Biochemist: A histidine on one of the target's strands sits within the binding site, with a phenylalanine and a leucine from the binder resting against it. The target is a HicB-like antitoxin domain-containing protein from Eubacteriales, and the design is a 93-residue minibinder.

The target sequence is MIVSYPAVFYKLEDGAYSVAFPDFGVATHGEDLEDATRMAIECLASRIKCLKEYDEEIPKPTLDLNLVEVDEKDGEDDYIEATKQIITVDVEEYARKHFDKSVKKNLTIPKWMNDLALELNINFSKTLQDALLDEINRKRREIAIDEE

The starting binder is GERERVSFLAERLKDGKYEVIARSRGGNVLASEEVNEEEYEEVERILFPKSVSKKRKKFLRKLLKKHAILGLFSLESFEKARKLLEKIRKERR

The predicted pose of the binder on its target:
């Protein structure tokens, strides 16, 4: 899936940039223009993938750059220049190269548990991942203690 | 060699606290914490080393009023921040 969203690049006096995506309410930063552009691509791809994985609505892009909001300057400690740029990424291809891969697991749970979870609109994948992460972290701490 | 990285997302909440989320790149939640202003400042010091200017940090905090902020950090840096938060919370009891 190829997506295009406007970003606002805020240049700072030290040559660094902050990059904001007004349609998502998300921002990032980089050491220079090249790094900031790389982070903008990562940010866009990550945000789209996350929204899709959690079945959340993806905001429509504001493609008319004249309608893209730029934060007002607030004194001398603010940005020196703001520019607008459309950032384009193939989210699936970017994820294939750079993101952790997901695997499918087939599991069996009691019917009563399945039926209640569906009624409560529980996200099975997220719930499982949170629980597994807690267990992974617990086991990692046990290994680190034994290595003393 | 290869470096394991995490994406870090910070968002300012309506009550003035911050939600901080670490994910593997592209999705899996590794840790999620709600922190107050003081705790966020300590996390920020660990995640943004001395080479990051005070002006850049100030501007990022301005953006946090309207935006969640995403960055990429080493897993080691994130684990340091997480351990610091646990220590602070223990000391407040």
């Amino acid at each position: 899936m190829i997506v295009s969203y406007p970003a606002v690049f805020y240049k700072l006096e030290d040559g660094a940039y902050s990059v904001a995506f007004p349609d998502f309410g998300v921002a990032t930063h980089g050491e220079d223009l090249e790094d900031a552009t790389r982070m903008a691509i990562e940010c866009l791809a990550s945000r789209i993938k996350c929204l899709k994985e959690y079945d959340e609505e993806i905001p429509k892009p504001t493609l008319d750059l004249n309608l893209v909001e730029v934060d007002e300057k607030d004194g001398e400690d603010d940005y020196i220049e703001a520019t607008k740029q459309i950032i384009t990424v193939d989210v699936e291809e970017y994820a294939r190269k750079h993101f952790d891969k997901s695997v499918k697991k087939n599991l069996t749970i009691p019917k009563w548990m399945n039926d209640l979870a569906l009624e409560l609109n529980i996200n099975f994948s997220k719930t499982l991942q949170d629980a597994l992460l807690d267990e992974i972290n617990r086991k990692r701490r046990e290994i680190a203690i034994d290595e003393e | 060699g290869e470096r394991e990285r995490v994406s870090f997302l910070a968002e300012r909440l309506k009550d003035g606290k911050y939600e901080v989320i670490a994910r593997s790149r592209g999705g899996n939640v590794l840790a999620s914490e709600e922190v107050n202003e003081e705790e966020y400042e300590e996390v920020e010091r660990i995640l943004f080393p001395k080479s990051v200017s005070k002006k850049r940090k100030k501007f990022l905090r301005k953006l946090l009023k309207k935006h969640a902020i995403l960055g990429l950090f080493s897993l080691e840096s994130f684990e340091k921040a997480r351990k610091l938060l646990e220590k602070i919370r223990k000391e407040r009891r």

How do they fit together?

Structural biologist: That histidine is the target's H29. The binder's fourth strand pairs with the target's backbone nearby, at G25 and A27, while its second helix lies across the target's sheet. Structures and effects on binding alike are computational judgments from a model of the interface, with nothing measured. Each variant is compared with the parent sequence, the best design so far.

Biochemist: What happens with R23->E/R25->Y/A68->G, spread over two binder strands and a loop?

Structural biologist: Computed binding goes down sharply, and the binder has no reliable placement. In the parent sequence, R23 only grazes the target, R25 forms a salt bridge with target E42, and A68 makes the strand pairing. Losing that positive charge or loosening the strand with glycine could hurt, but the swaps cannot be separated.

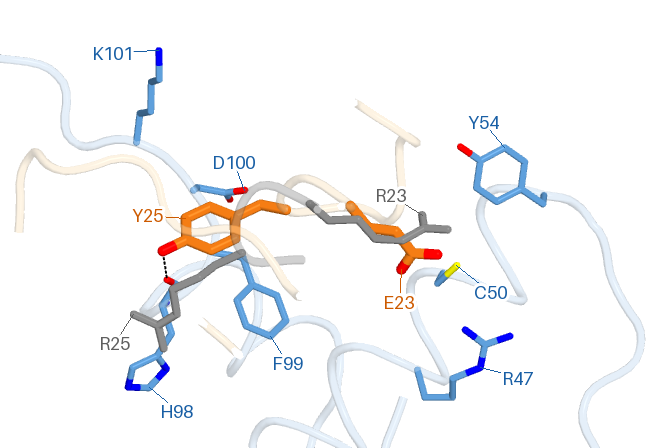
R25->Y and R23->E near target C50, H98, F99 and D100, with old side chains gray, new ones orange and target residues blue. Dashes in these pictures mark polar contacts in a single prediction; the text follows the consensus of the predictions, so the two can differ.

Biochemist: And L63->F, in the second helix?

Structural biologist: Predicted affinity is about the same. The ring settles against target Y10, S18, A20 and A27, where leucine made only light contact. However, binder H67 leaves target G25 and V26, and binder K62 loses a hydrogen bond, so gains and losses may cancel.

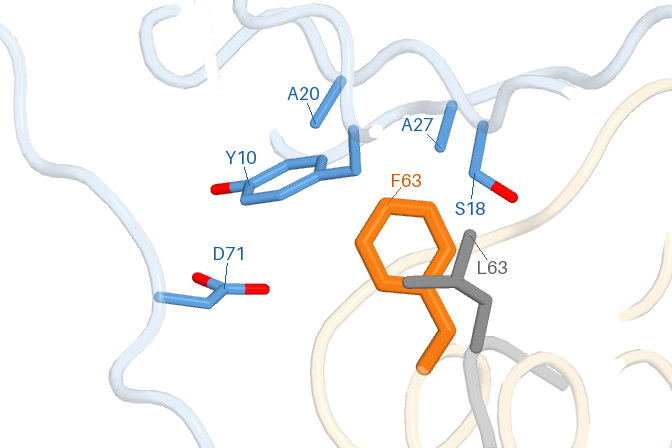
L63->F beside target Y10, S18, A20 and A27.

Biochemist: What about H67->Y, in the loop before the fourth strand?

Structural biologist: Computed binding goes up by a large margin. Tyrosine keeps histidine's contacts with target A20, G25, V26 and A27 and also reaches P22. The longer side chain probably covers this mostly nonpolar patch more fully. This variant becomes the parent sequence.

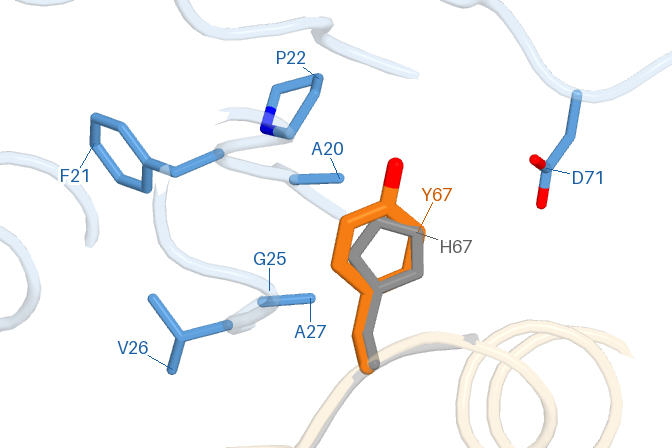
H67->Y among target A20, P22, G25, V26 and A27.

Biochemist: How does S24->T/R56->L/L70->M fare, across a loop, the second helix and the fourth strand?

Structural biologist: Predicted affinity is higher, and all three swaps are carried forward. T24 keeps serine's hydrogen bond to target D100 and also nestles against it. L56 gives up arginine's salt bridge with target E31, but keeps L12 and A16 and adds H29. M70, like leucine, bonds to target A27 and T28 through its backbone and touches C43. A few contacts disappear elsewhere. Closer packing may explain the gain, though no single swap can take credit.

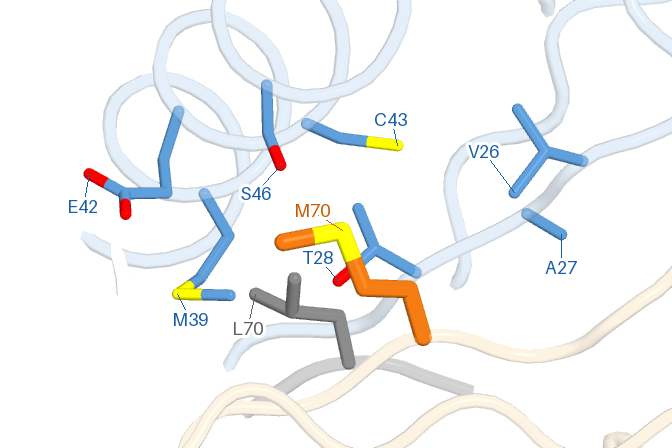
L70->M near target A27, T28 and C43.

Biochemist: Next is R23->V/R25->K/F59->V, with position 59 in the second helix.

Structural biologist: Here computed binding goes down. Binder F59 spans target Y10, L12, S18, D78 and Y79, whereas valine reaches only L12. K25 still touches target E42, but without the salt bridge, and V23 loses an already faint contact. Either the smaller side chain at 59 or the missing charge pair could be responsible.

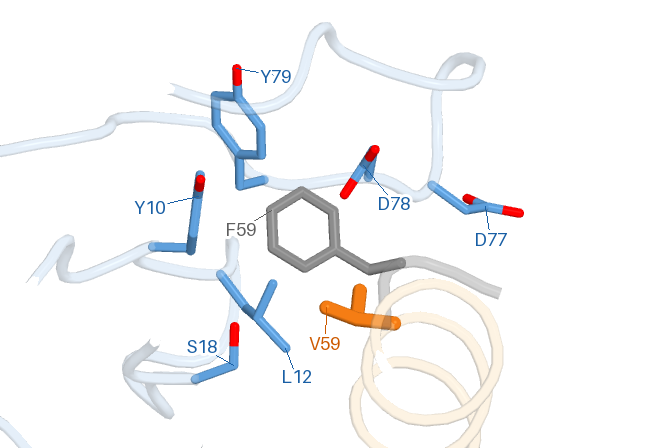
F59->V near target Y10, L12, S18, D78 and Y79.

Biochemist: What does R25->K/F59->K/Y67->G do?

Structural biologist: Predicted affinity is far lower. K59 finds a salt bridge with target D71, but retains only Y10 of the ring's partners. G67 merely brushes target G25, and K25 again lacks the bridge to E42. Removing two rings probably leaves too much of the target's sheet uncovered, though their shares are unknown.

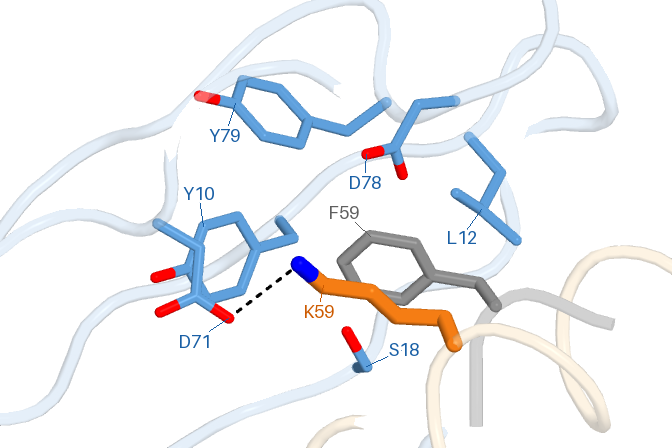
F59->K near target Y10, L12, D71 and Y79.

Biochemist: And F48->Y/A68->S/K90->R, in a loop, the fourth strand and the third helix?

Structural biologist: Computed binding holds level. Y48 keeps phenylalanine's contact with target H29 and adds a hydrogen bond. S68 preserves the pairing with target G25 and A27, which uses backbone atoms. Neither residue at 90 engages the target consistently.

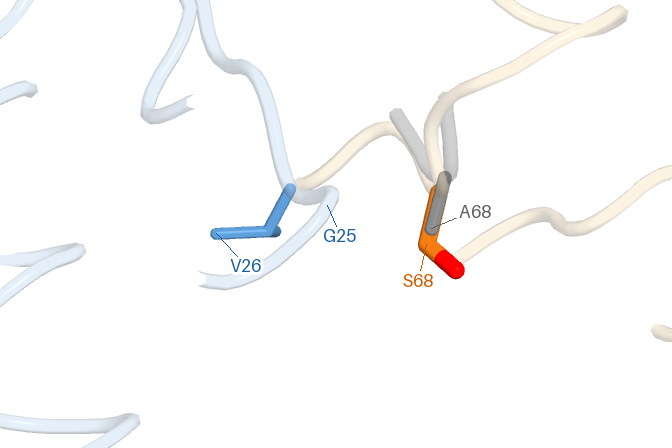
A68->S beside target G25 and V26, with the old binder overlaid on the new pose.

Biochemist: What about a longer side chain, A68->M?

Structural biologist: There is no real change in predicted affinity. The backbone pairing persists and methionine adds contact with target V26, while binder L56 slips off target A16. The pairing seems to matter more here than side-chain size.

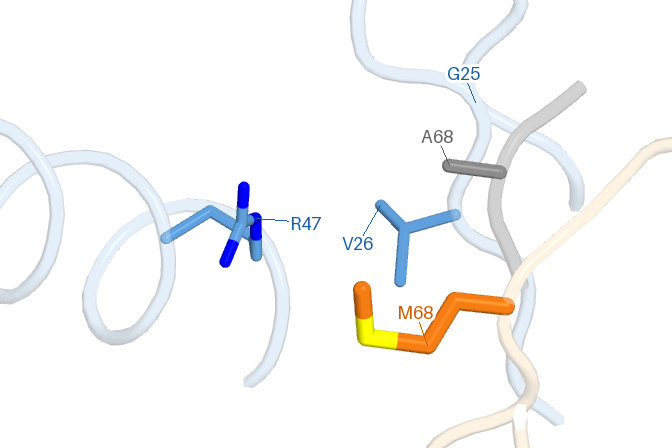
A68->M near target G25, V26 and R47.

Biochemist: And K90->R alone?

Structural biologist: Computed binding stays put. The swap keeps a positive charge at a position with no lasting target contact, so it has little to influence.

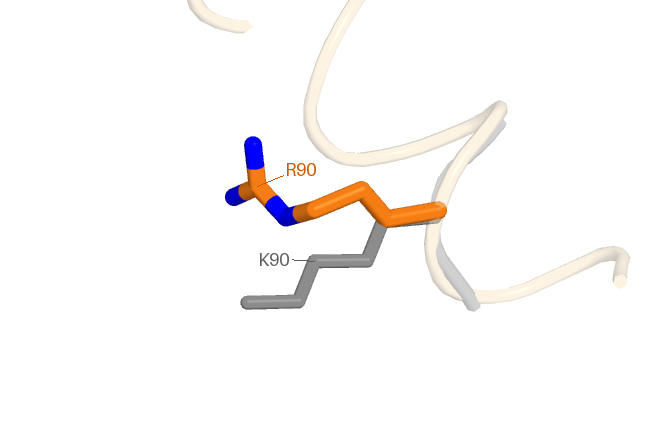
K90->R, with the old binder overlaid on the new pose and no target residue close enough to draw.

Biochemist: How about F48->Y/A68->S/M70->P?

Structural biologist: Computed binding goes down steeply. P70 loses methionine's backbone hydrogen bonds to target A27 and T28 and only skims C43. S68 stays paired, but Y48 has little contact with target H29. The first two swaps were tolerated together earlier, which points to proline. It has no backbone NH to donate and fits poorly into a paired strand.

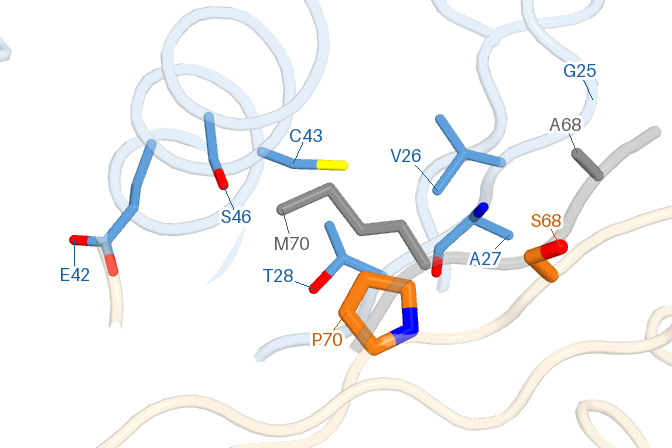
M70->P and A68->S along target G25, V26, A27 and T28, near C43.

Biochemist: What comes of N28->R/Y67->G/I69->V, in two loops and the fourth strand?

Structural biologist: Predicted affinity is much lower. Binder positions 28 and 69 are marginal contacts before and after. Glycine at 67 gives up nearly the whole patch that tyrosine covered, and binder F59 loses target L12. Both variants carrying G67 fall heavily, making it the main suspect, although it never appears alone.

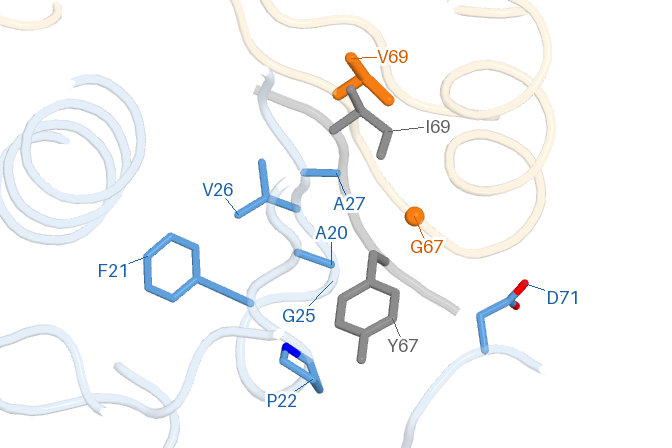
Y67->G and I69->V near target A20, P22, G25, V26 and A27.

Biochemist: What does F48->Y do by itself?

Structural biologist: It leaves computed binding essentially unchanged. The ring stays against target H29 and gains a hydrogen bond to it. An exposed hydroxyl can bond to water just as well, which may be why this adds so little.

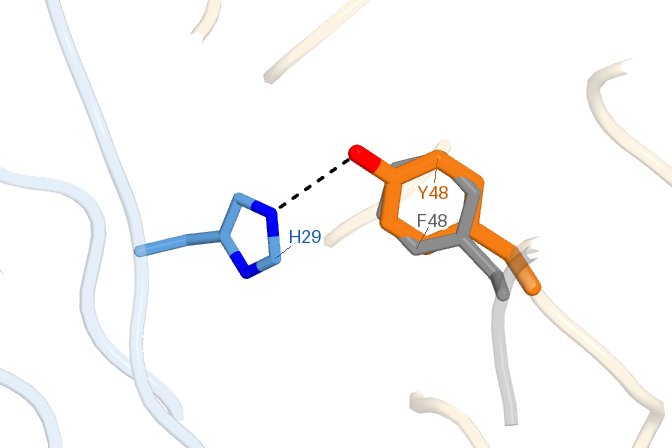
F48->Y beside target H29, with the old binder overlaid on the new pose.

Biochemist: And F73->Y, on the fourth strand?

Structural biologist: Predicted affinity is similar to that of the parent sequence. Phenylalanine hardly reaches target H29, while tyrosine leans on it and forms a hydrogen bond. Binder L56 loses target A16, possibly offsetting that.

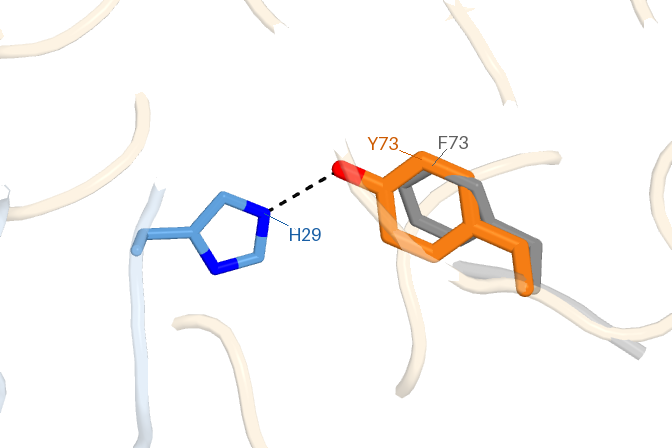
F73->Y beside target H29, with the old binder overlaid on the new pose.

Biochemist: What about S53->K, in the loop before the second helix?

Structural biologist: No shift in computed binding stands out. Serine's hydrogen bond to target D14 gives way to contact with A16 and a hydrogen bond to the backbone of E31, apparently an even trade.

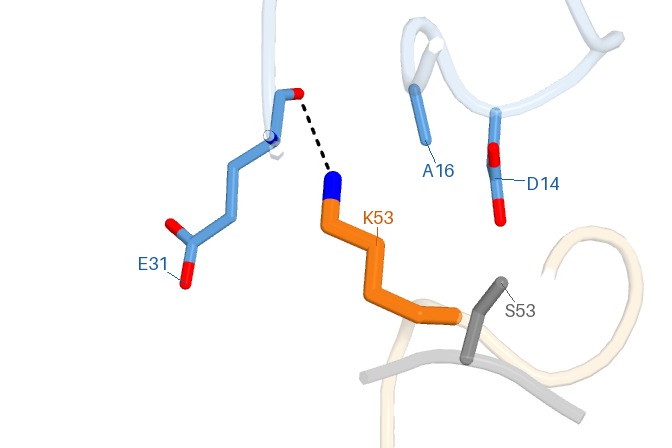
S53->K near target D14, A16 and E31.

Biochemist: How does R3->S/N28->M/K90->R compare?

Structural biologist: Predicted affinity hardly moves. Binder positions 3 and 90 make no persistent contact either way, and methionine at 28 loses only asparagine's glancing approach to target D100 and Q129. Little of the interface is involved.

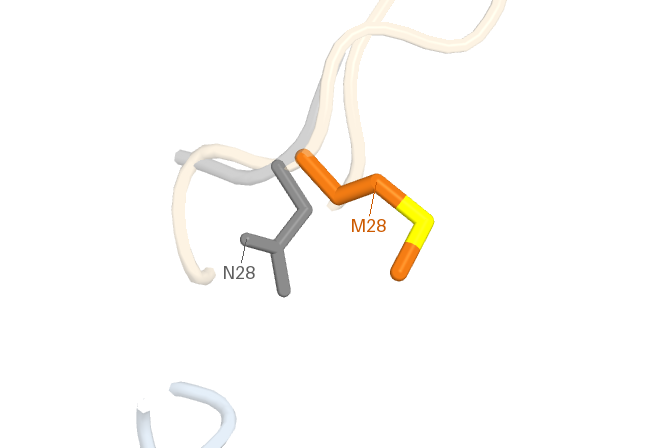
N28->M, with the old binder overlaid on the new pose and no target residue close enough to draw.

Biochemist: And K66->R/Y67->R/L75->I, from the end of the second helix to the third?

Structural biologist: Computed binding is about level. R67 loses target P22 and A27, but still lies along A20, G25 and V26 and forms a salt bridge with D71. R66 keeps lysine's bridge to target E69 while dropping the one to D71, and I75 loses leucine's contact with L133. So position 67 need not be aromatic in this combination. Arginine's long chain and charge may together substitute for the ring.

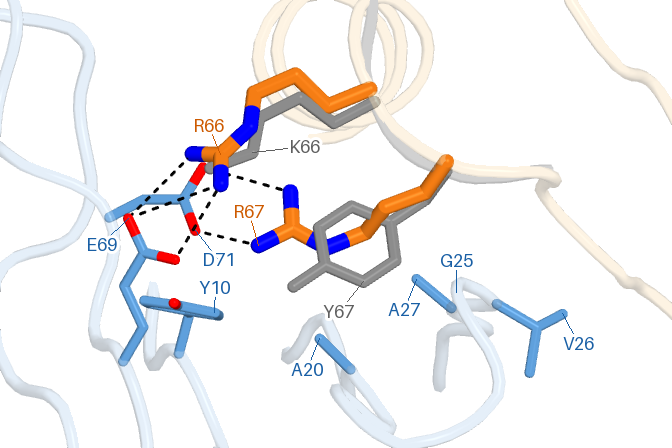
Y67->R and K66->R near target A20, V26, E69 and D71, with the old binder overlaid on the new pose.

Biochemist: What happens with K58->R/I69->V/E79->R, across both those helices and the fourth strand?

Structural biologist: Predicted affinity is effectively the same. Positions 58 and 69 remain faint contacts with target D77 and A27, respectively. Binder E79 touches target N137 and sits near the negative D134, whereas arginine ends up near the positive R140. One repulsion seems to replace another.

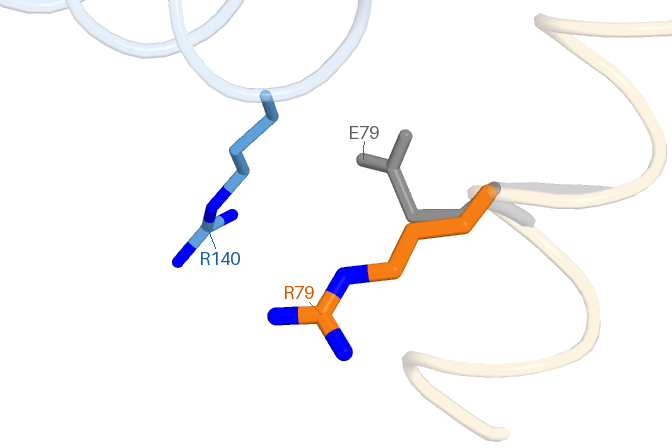
E79->R near target R140, with the old binder overlaid on the new pose.

Biochemist: And L9->Y/F48->Y/K62->R, with position 9 on the first strand?

Structural biologist: Computed binding neither rises nor falls appreciably. Y9 makes firmer contact with target V26 than leucine did, and Y48 again hydrogen-bonds to H29. R62 keeps lysine's bond to the backbone of target E72 and its salt bridge with D78, but loses the bridge to D74. These small changes may balance.

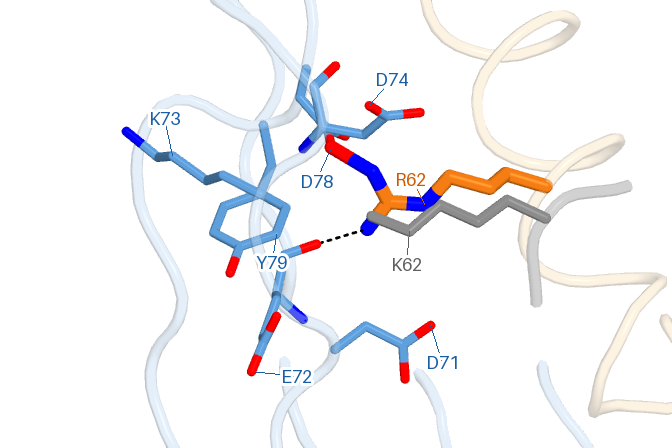
K62->R near target E72, D74 and D78.

Biochemist: Which design comes out best overall?

Structural biologist: The one carrying S24->T/R56->L/H67->Y/L70->M. Its predicted affinity is far higher than the starting binder's, and its interface is modelled with confidence.

Its sequence is GERERVSFLAERLKDGKYEVIARTRGGNVLASEEVNEEEYEEVERILFPKSVSKKLKKFLRKLLKKYAIMGLFSLESFEKARKLLEKIRKERR

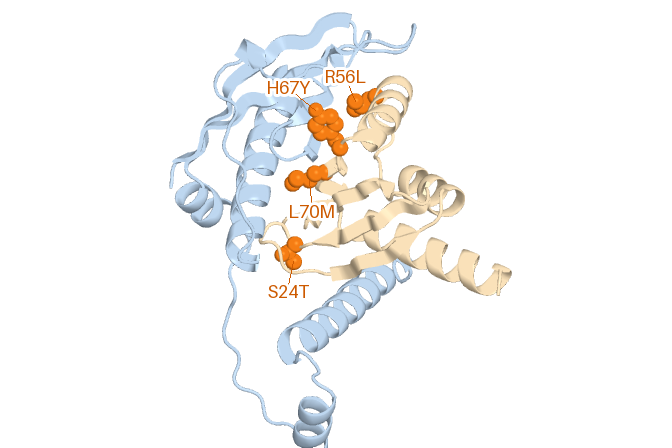
The final complex, with the target pale blue, the binder pale orange and side chains that differ from the start as orange spheres.

Biochemist: So what does this target want from a binder?

Structural biologist: The predictions favor an intact strand pairing with well-covered surfaces beside it. Binder positions 68 and 70 supply backbone bonds to the target's G25 to T28 stretch. Alanine, serine or methionine serves at 68, and methionine or leucine pairs at 70. Position 67 favors a large side chain over target A20, G25 and V26. Tyrosine gives the only gain traced to a single swap, and arginine is tolerated in combination.

The best design also has phenylalanine at 59 against target Y10, L12 and Y79, leucine at 56 reaching H29, and threonine at 24 against D100. Binder R25, K62 and K66 meet the target's acidic side chains. Every variant replacing R25 or F59 has lower predicted affinity, though always with other swaps present.

Extra hydrogen bonds to target H29 and changes away from the interface bring no computed benefit. The predictions argue against proline at 70 and glycine at 67, and more tentatively against glycine at 68 or giving up the ring at 59.